The surface at issue on this DUF3168 domain-containing protein from Bacillales is formed mainly by a helix, a neighbouring strand and the loop that joins them. It offers tyrosine rings to pack against, several charged side chains, and backbone groups available for hydrogen bonding.

Target sequence: MSLVFGALQKAILDRLRSDVAVTSLLNQEKNTKGIYDYVTESTVYPYIVIGEPRVDAFSVKTEDVKDYSVTLHIWSNYKGNSEVYKILSAIYESLKYKLKISGYTTVKTSCNDTRVFTDIDGIHRHGVFTLKISLQKEK

Starting minibinder, 83 residues: GINEKDLERLSEEEIIENARIWRKPFKRFIREAESPKDAREAYEAGISILRSMDPRTEEAKKVYRESMSELKKAAEEAIKKLQ

Backbone model:
Amino acid sequence: MSLVFGALQKAILDRLRSDVAVTSLLNQEKNTKGIYDYVTESTVYPYIVIGEPRVDAFSVKTEDVKDYSVTLHIWSNYKGNSEVYKILSAIYESLKYKLKISGYTTVKTSCNDTRVFTDIDGIHRHGVFTLKISLQKEK
Amino acid sequence: GINEKDLERLSEEEIIENARIWRKPFKRFIREAESPKDAREAYEAGISILRSMDPRTEEAKKVYRESMSELKKAAEEAIKKLQ
């Protein structure tokens, strides 16, 4: 299970970091290109954080096919929603093509939910994008 | 795009399902907008995403046209209410 989570997280990270339409909307740190698996309070806006993948216990279909979800978090300090909307759009445009996950065949891809929250300061925005993906383990 | 020629496209069935799922949050963003400008920005983002899905079958195109029409109606209602 930890091997597939790592492979899934890496596939998402690599796809988004390789997509100029996404990275051009984010902070321009050299190595991360604005996309992280964890951040600190000093991380420069805007950025994307890739959450840890989870397997959906209620979606087990066959022994070889399992459903996974990954939540992406978008953080913005633009006063208004438009920056988060643009980043959400770019994420979807990047992920509308199947990901390649080593050792697995991608059976189905969907986004489940997208939300935007305003922080209590009325300035910061937190976007949430949930990717759902069904993977079949290869022999 | 940089890697588009090497990428495997989602099936038309997946595209239709995604359109049905995706339009819901943008309808919500439009309806919850605090200004006409915010409503138009939410609408434009939702339309951009729907257009980028590039449906190929007439069934998928119909679902996308209906979804775009739903976002347009939501935007018109939200802007009128906010004025």

Nothing was measured in the lab: both the structures and the verdict on each edit came from computation. Each trial was built on, and compared with, the best design so far, called the reference. At first this was the starting design, which had no reliable predicted position on the target.

With I49Q+S52K engineered into the binder in trial 1, the target was predicted to find it a looser partner. Both edits lay in binder helix 2, one replacing a hydrophobic side chain with an amide and the other adding a positive charge. Neither design docked convincingly, so contacts could not explain the difference.

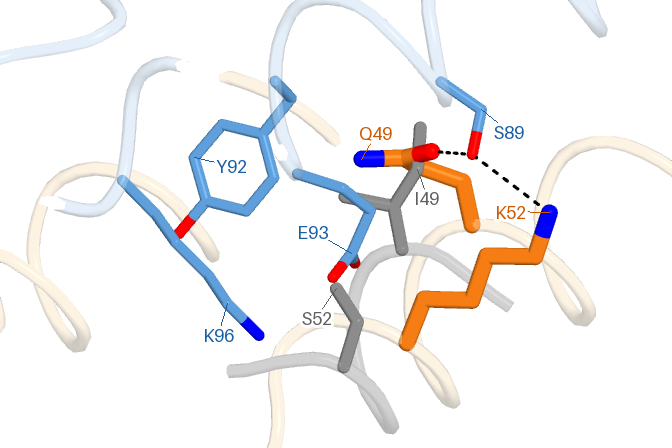
I49Q+S52K, with old side chains in gray, new ones in orange, and target Ser89, Tyr92, Glu93 and Lys96 in blue. Throughout, dashed lines are the polar contacts of just the one model drawn; the text counts only contacts that most of the models share.

Our calculations for trial 2 indicated that R28H+S48M disfavored complex formation. Binder helix 1 gave up an arginine and helix 2 acquired a flexible, nonpolar methionine, but there was still no dependable interface to interpret.

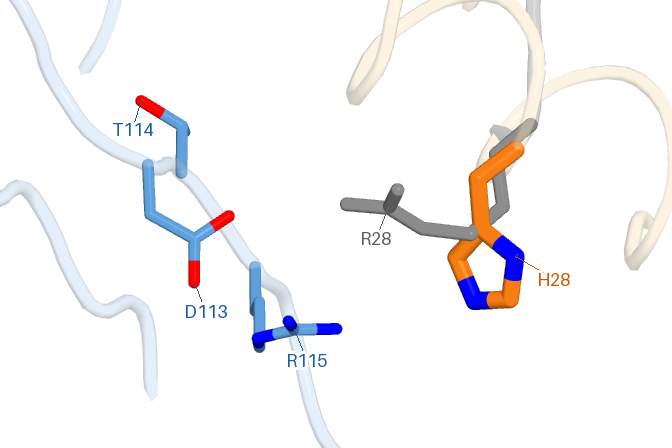
R28H beside target Asp113, Thr114 and Arg115.

As for the N18E variant of trial 3, it was predicted to bind worse. A neutral amide in binder helix 1 became a longer, negatively charged side chain. With the docking unresolved, the cause stayed open.

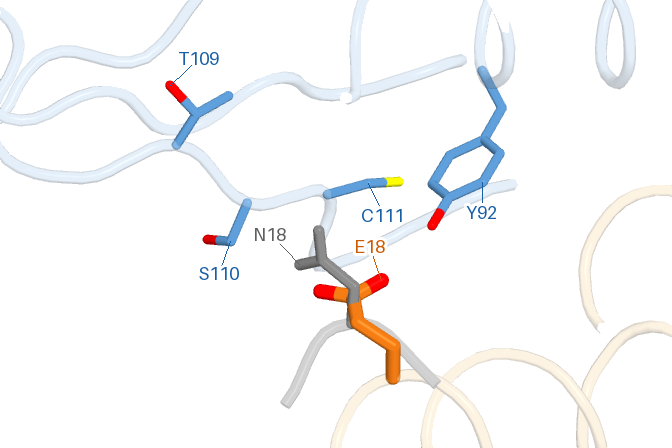
N18E with target Tyr92, Thr109, Ser110 and Cys111.

In trial 4, the binder bearing N3M+L10D was expected to stick less well than the reference. These edits to its N-terminal loop added one hydrophobic side chain and exchanged another for an acid, again without a trustworthy placement.

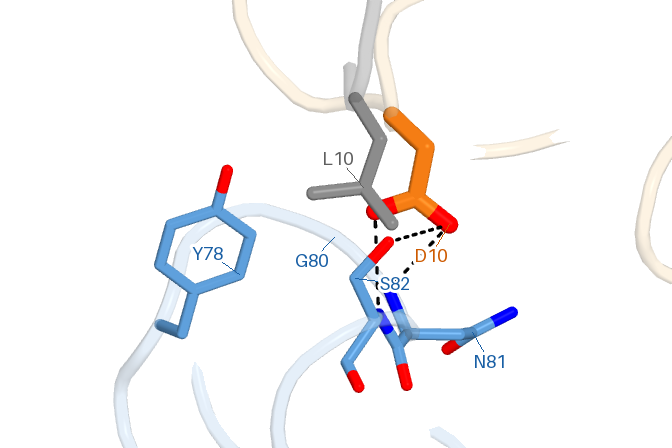
L10D near target Tyr78, Asn81 and Ser82, with the old binder superposed on the new pose.

Once P25Y+F26W was introduced in trial 5, the binder became a tighter predicted partner. It now had a defined position, with two aromatic rings of helix 1 facing the target. Binder Tyr25 lay against Asp113 on the target strand and hydrogen-bonded to it, while Trp26 met Tyr85 on the target helix. Removing proline may also have regularized the binder helix, although neither edit was tested alone. Both were carried forward in the new reference.

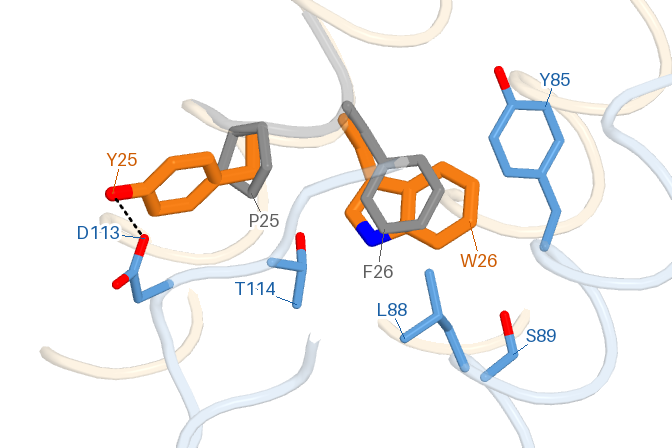
P25Y+F26W among target Tyr85, Leu88, Asp113 and Thr114.

The calculations in trial 6 indicated that E14A strongly disfavored the complex. In binder helix 1, Glu14 had rested against target Lys108 and hydrogen-bonded to the backbone of target Thr109. Alanine has neither the reach nor the oxygen atoms for this, and the variant could no longer be placed reliably, suggesting that the glutamate was an anchor.

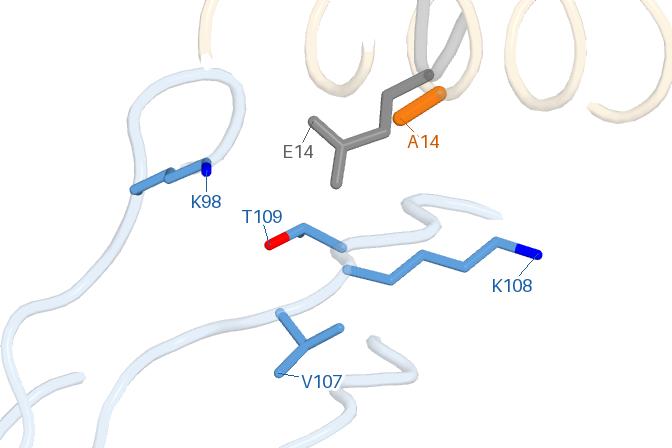
E14A superposed on the earlier design's pose, near target Lys98, Lys108 and Thr109.

For the N18K+S48Y variant of trial 7, the prediction was much worse binding. Binder Asn18 had fitted against target Tyr92 and Ser110 and hydrogen-bonded to the Cys111 backbone, whereas binder Ser48 only grazed target Glu93. With both enlarged, the docking became uncertain. The more engaged asparagine seemed the likelier loss, but the pair could not be separated.

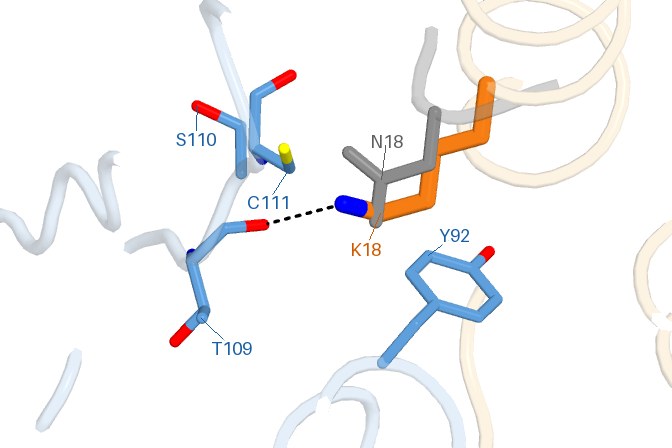
N18K facing target Tyr92, Ser110 and Cys111.

The binder bearing R28K+M53A, in trial 8, was computed to stick about as well as the reference. Its Arg28 had hydrogen-bonded to the target Thr114 backbone while sitting near the like charge of target Arg115; lysine made no lasting contact. In helix 2, Met53 had leaned on target Tyr92, whereas alanine merely brushed target Lys96. Neither original contact looked essential, and the edits were not kept.

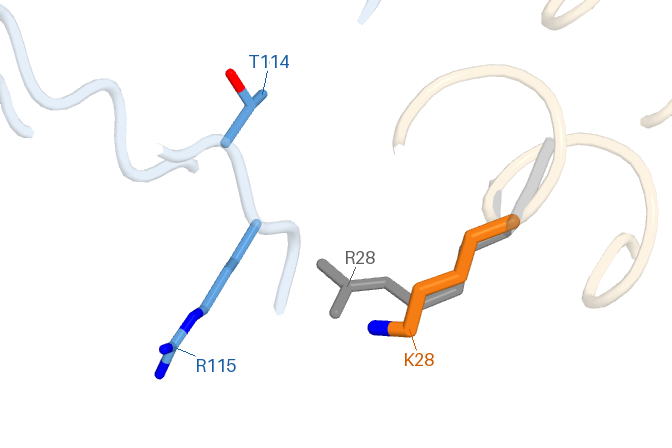
R28K next to target Thr114 and Arg115.

With W22I built in for trial 9, the target was predicted to find the binder a far tighter partner. In helix 1, Trp22 had touched target Tyr92, Thr114 and Phe129, and isoleucine retained only Tyr92. Binder Arg28 also lost its hydrogen bond to the target backbone. The gains came in the binder's N-terminal loop, where Ile2 and Arg9 settled on target Tyr97 and Leu10 formed a main-chain hydrogen bond with target Lys96. Perhaps the bulky indole had propped the binder away from the target loop, and isoleucine let it seat better. W22I joined the reference.

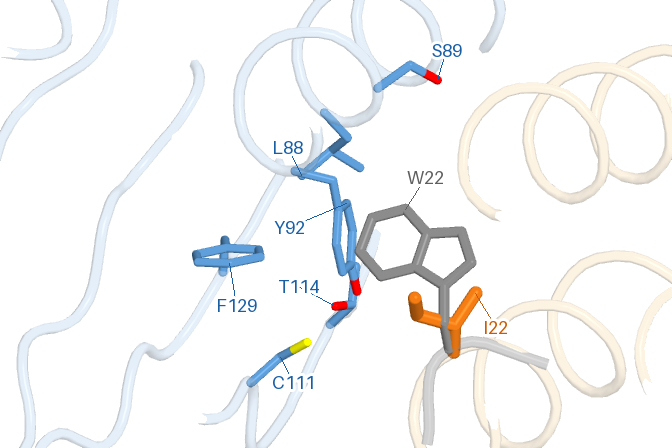
W22I among target Leu88, Tyr92, Thr114 and Phe129.

Our calculations for trial 10 had K5F+N18E weighing heavily against complex formation. Lys5 in the binder loop had made no persistent contact, while Asn18 had held the backbone of target Cys111. The variant lacked a credible docking, and the old contacts pointed tentatively to position 18.

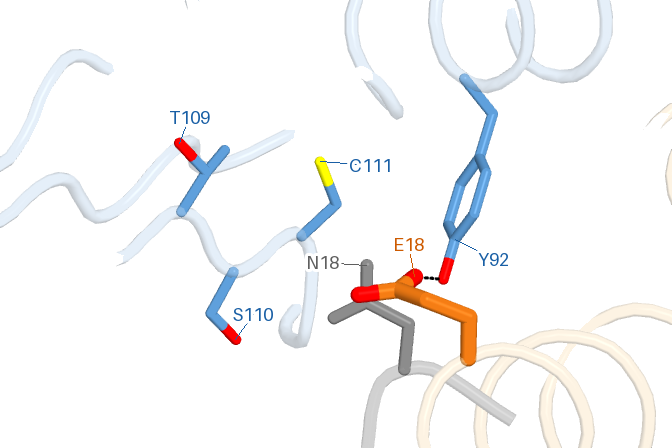
N18E alongside target Tyr92, Thr109 and Cys111.

Trial 11 took N18E alone, and the predicted binding was again much worse. Binder Glu18 only skimmed target Tyr92, Ser110 and Cys111, without the backbone hydrogen bond, and binder Glu14 came off target Lys108. An asparagine amide can both donate and accept hydrogen bonds, whereas a carboxylate only accepts. The short, neutral side chain probably suited this stretch of backbone in a way that longer, charged ones did not.

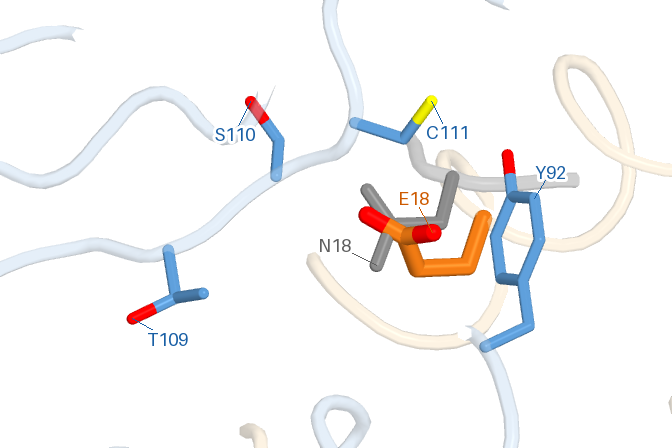
N18E shown with target Tyr92 and Thr109 through Cys111.

The binder carrying S48N in trial 12 was expected to hold on about as well as the reference. Ser48 in helix 2 had made only glancing contact with target Ser89, and asparagine found no steady partner, as might be expected at the rim of an interface. The reference stood.

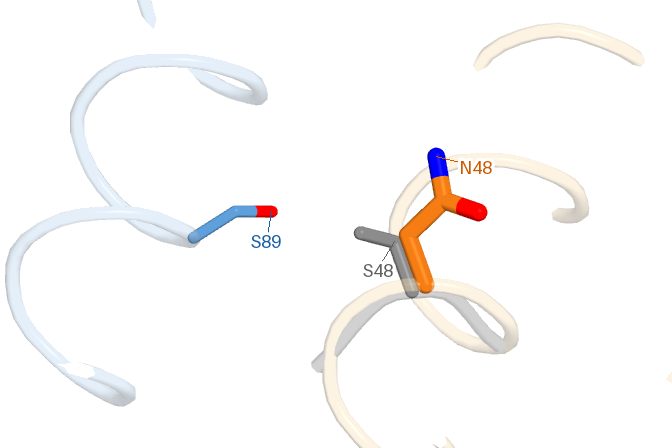
S48N near target Ser89.

Engineering in L7K+R9Q for trial 13 gave a far looser predicted partner. In the binder loop, Lys7 still lay on target Tyr97 as leucine had, but Gln9 lost arginine's contact with that ring. Binder Glu4 also let go of it, and Glu8 lost its main-chain hydrogen bond to target Lys98. New contacts from binder Ile2 to target Ser94 and from binder Asn18 to target Tyr92 apparently could not offset the loosened loop.

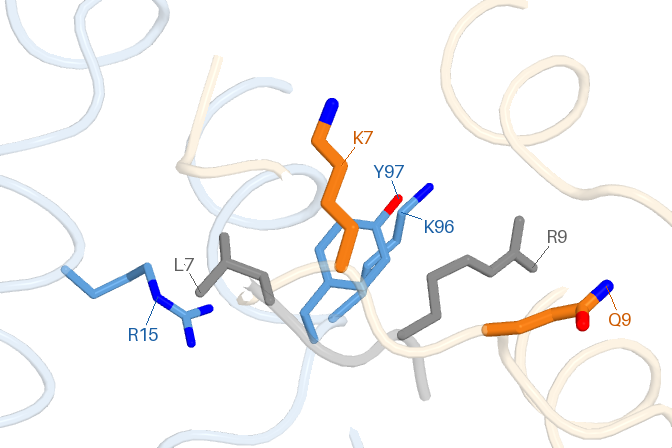
L7K+R9Q with target Arg15, Lys96 and Tyr97.

In trial 14, the calculations indicated that E8W+E14N greatly disfavored association. Glu8 in the binder loop had engaged target Lys98 through packing, a salt bridge and a main-chain hydrogen bond, while binder Glu14 had reached target Lys108 and Thr109. With both acids gone from this lysine-bearing patch, no reliable pose remained. That echoed E14A, although the share due to E8W was unknown.

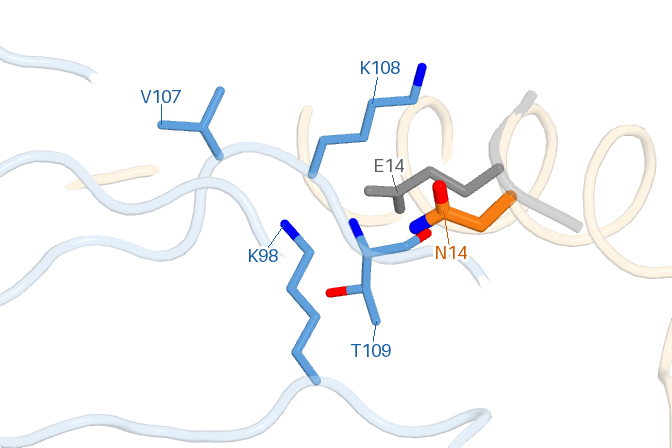
E14N superposed on the earlier design's pose, beside target Lys98, Lys108 and Thr109.

As for Y25Q+A45S in trial 15, its modelled binding was far worse. Binder Gln25 still lay against target Asp113 and Thr114, but traded tyrosine's hydrogen bonds to Asp113 and the Asn112 backbone for one to Thr114. In helix 2, Ser45 kept alanine's contact with target Tyr85 and added a bond from its backbone to target Ser89. Although binder Glu14 and Asn18 gained contacts, Trp26 left target Tyr85 and Arg9 left target Tyr97, suggesting a less favorable seating overall.

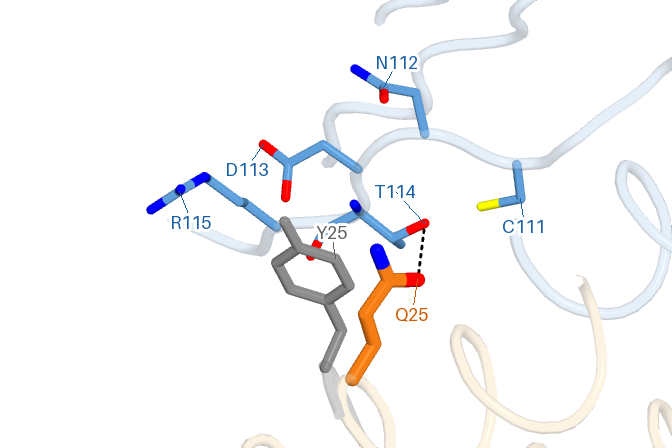
Y25Q along target Cys111 through Arg115.

The binder bearing R28Y+F29N in trial 16 was predicted to stick about as well as the reference. Its Tyr28 packed against target Arg115, replacing a close approach of like charges. Binder Phe29 had covered target Tyr85, Thr114, Arg115 and Val116; asparagine instead hydrogen-bonded to the Thr114 and Val116 backbone. Binder Asn18 and Trp26 gained contacts, while Tyr25 lost its bond to target Asp113. Gains and losses may have cancelled, and the edits were not adopted.

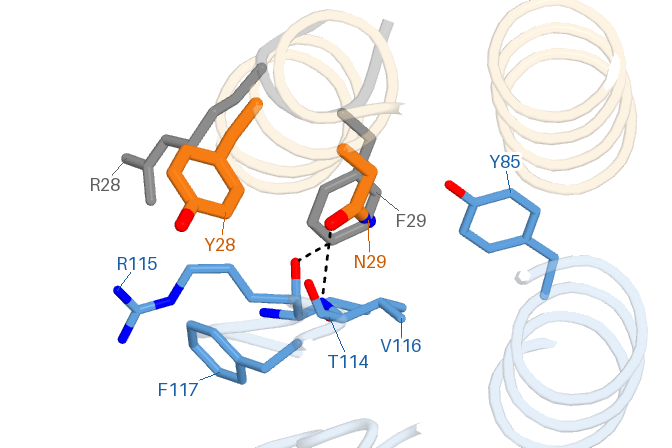
R28Y+F29N with target Tyr85, Thr114, Arg115 and Val116.

With K5F alone in trial 17, the target was expected to find the binder an essentially unchanged partner. Neither side chain at this loop position engaged the target consistently, and a new hydrogen bond from binder Ser48 to target Glu93 brought no evident benefit. The edit was left behind, but it supported N18E as the cause of the drop in trial 10.

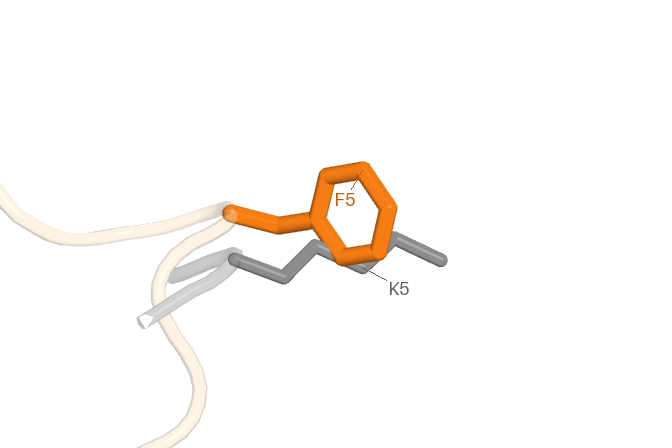
K5F, with no target residue close enough to draw.

Our calculations for trial 18 indicated that R9I+I22V strongly disfavored binding. Binder Val22 still touched target Tyr92, but Ile9 scarcely reached target Tyr97. Binder Ile2 shifted from that ring to target Ser94, and Leu10 lost its main-chain bond to target Lys96 and its packing on Lys98. Added contacts from binder Glu14 and Phe29 did not compensate. Either edit could have unseated the loop, so smaller was not necessarily better at position 22.

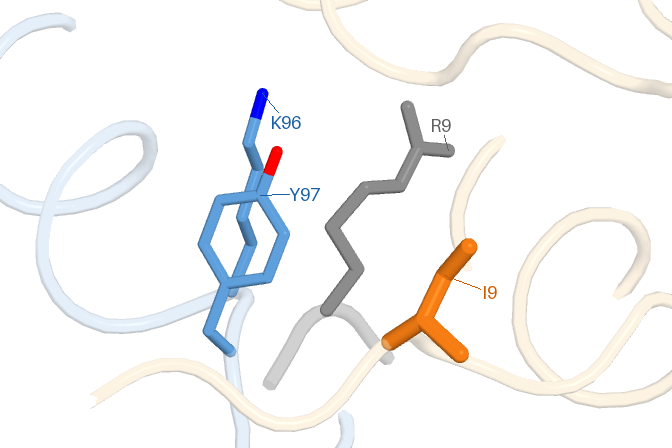
R9I beside target Lys96 and Tyr97.

For the A42V variant of trial 19, the prediction was much weaker binding. Valine in binder helix 2 touched target Tyr85 as alanine had, but binder Trp26 lost its contact with that ring. The branched side chain probably crowded a snug junction, and new hydrogen bonds from helix 2 to target Ser82, Ser89 and Glu93 did not make up for it.

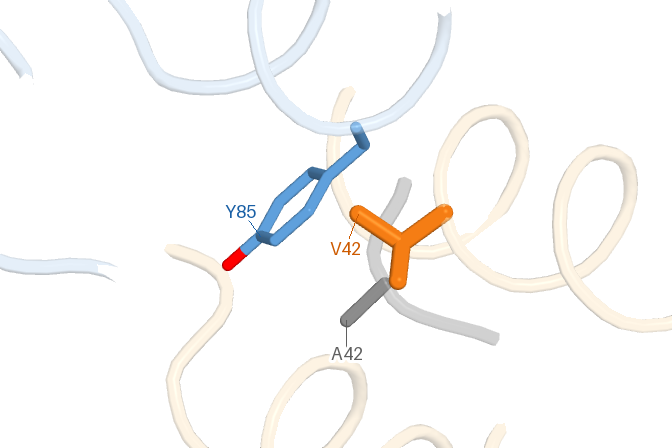
A42V against target Tyr85.

The best design overall carried W22I+P25Y+F26W, with a confidently modelled interface and far better predicted binding than the start.

Its sequence: GINEKDLERLSEEEIIENARIIRKYWKRFIREAESPKDAREAYEAGISILRSMDPRTEEAKKVYRESMSELKKAAEEAIKKLQ

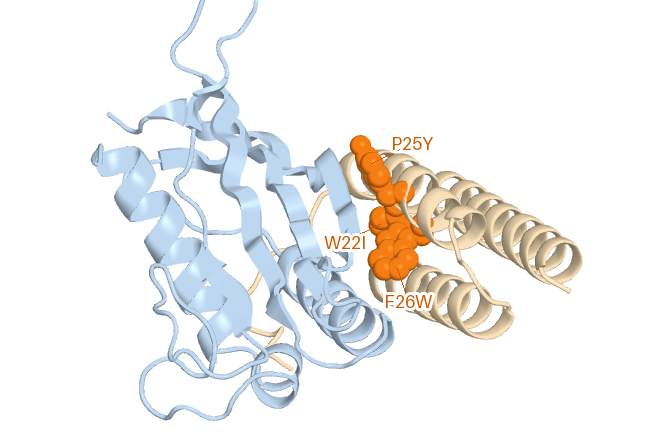
The whole final complex, with the target in pale blue, the binder in pale orange and side chains that differ from the start as orange spheres.

Taken together, the predictions favored a binder that engaged the target's strand, helix and loop at once. Along the strand, they favored side chains able to hydrogen-bond to backbone: glutamate at binder position 14, asparagine at 18 and, on the evidence of paired edits, tyrosine at 25. Against the helix, they favored hydrophobic groups of the proper size, with binder Ile22 on target Tyr92, and binder Trp26 and a small Ala42 sharing target Tyr85. At the loop, the preferred arrangement had binder Ile2, Glu4, Leu7 and Arg9 gathered around target Tyr97, with binder Glu8 and Leu10 pairing main chains with target Lys98 and Lys96.

Binder positions 5, 28, 29, 48 and 53 each tolerated at least one replacement. The changes to avoid, by these predictions, were shortening Glu14, putting a long charged residue at 18, adding bulk at 22 or 42, and anything that drew the binder's N-terminal loop away from target Tyr97.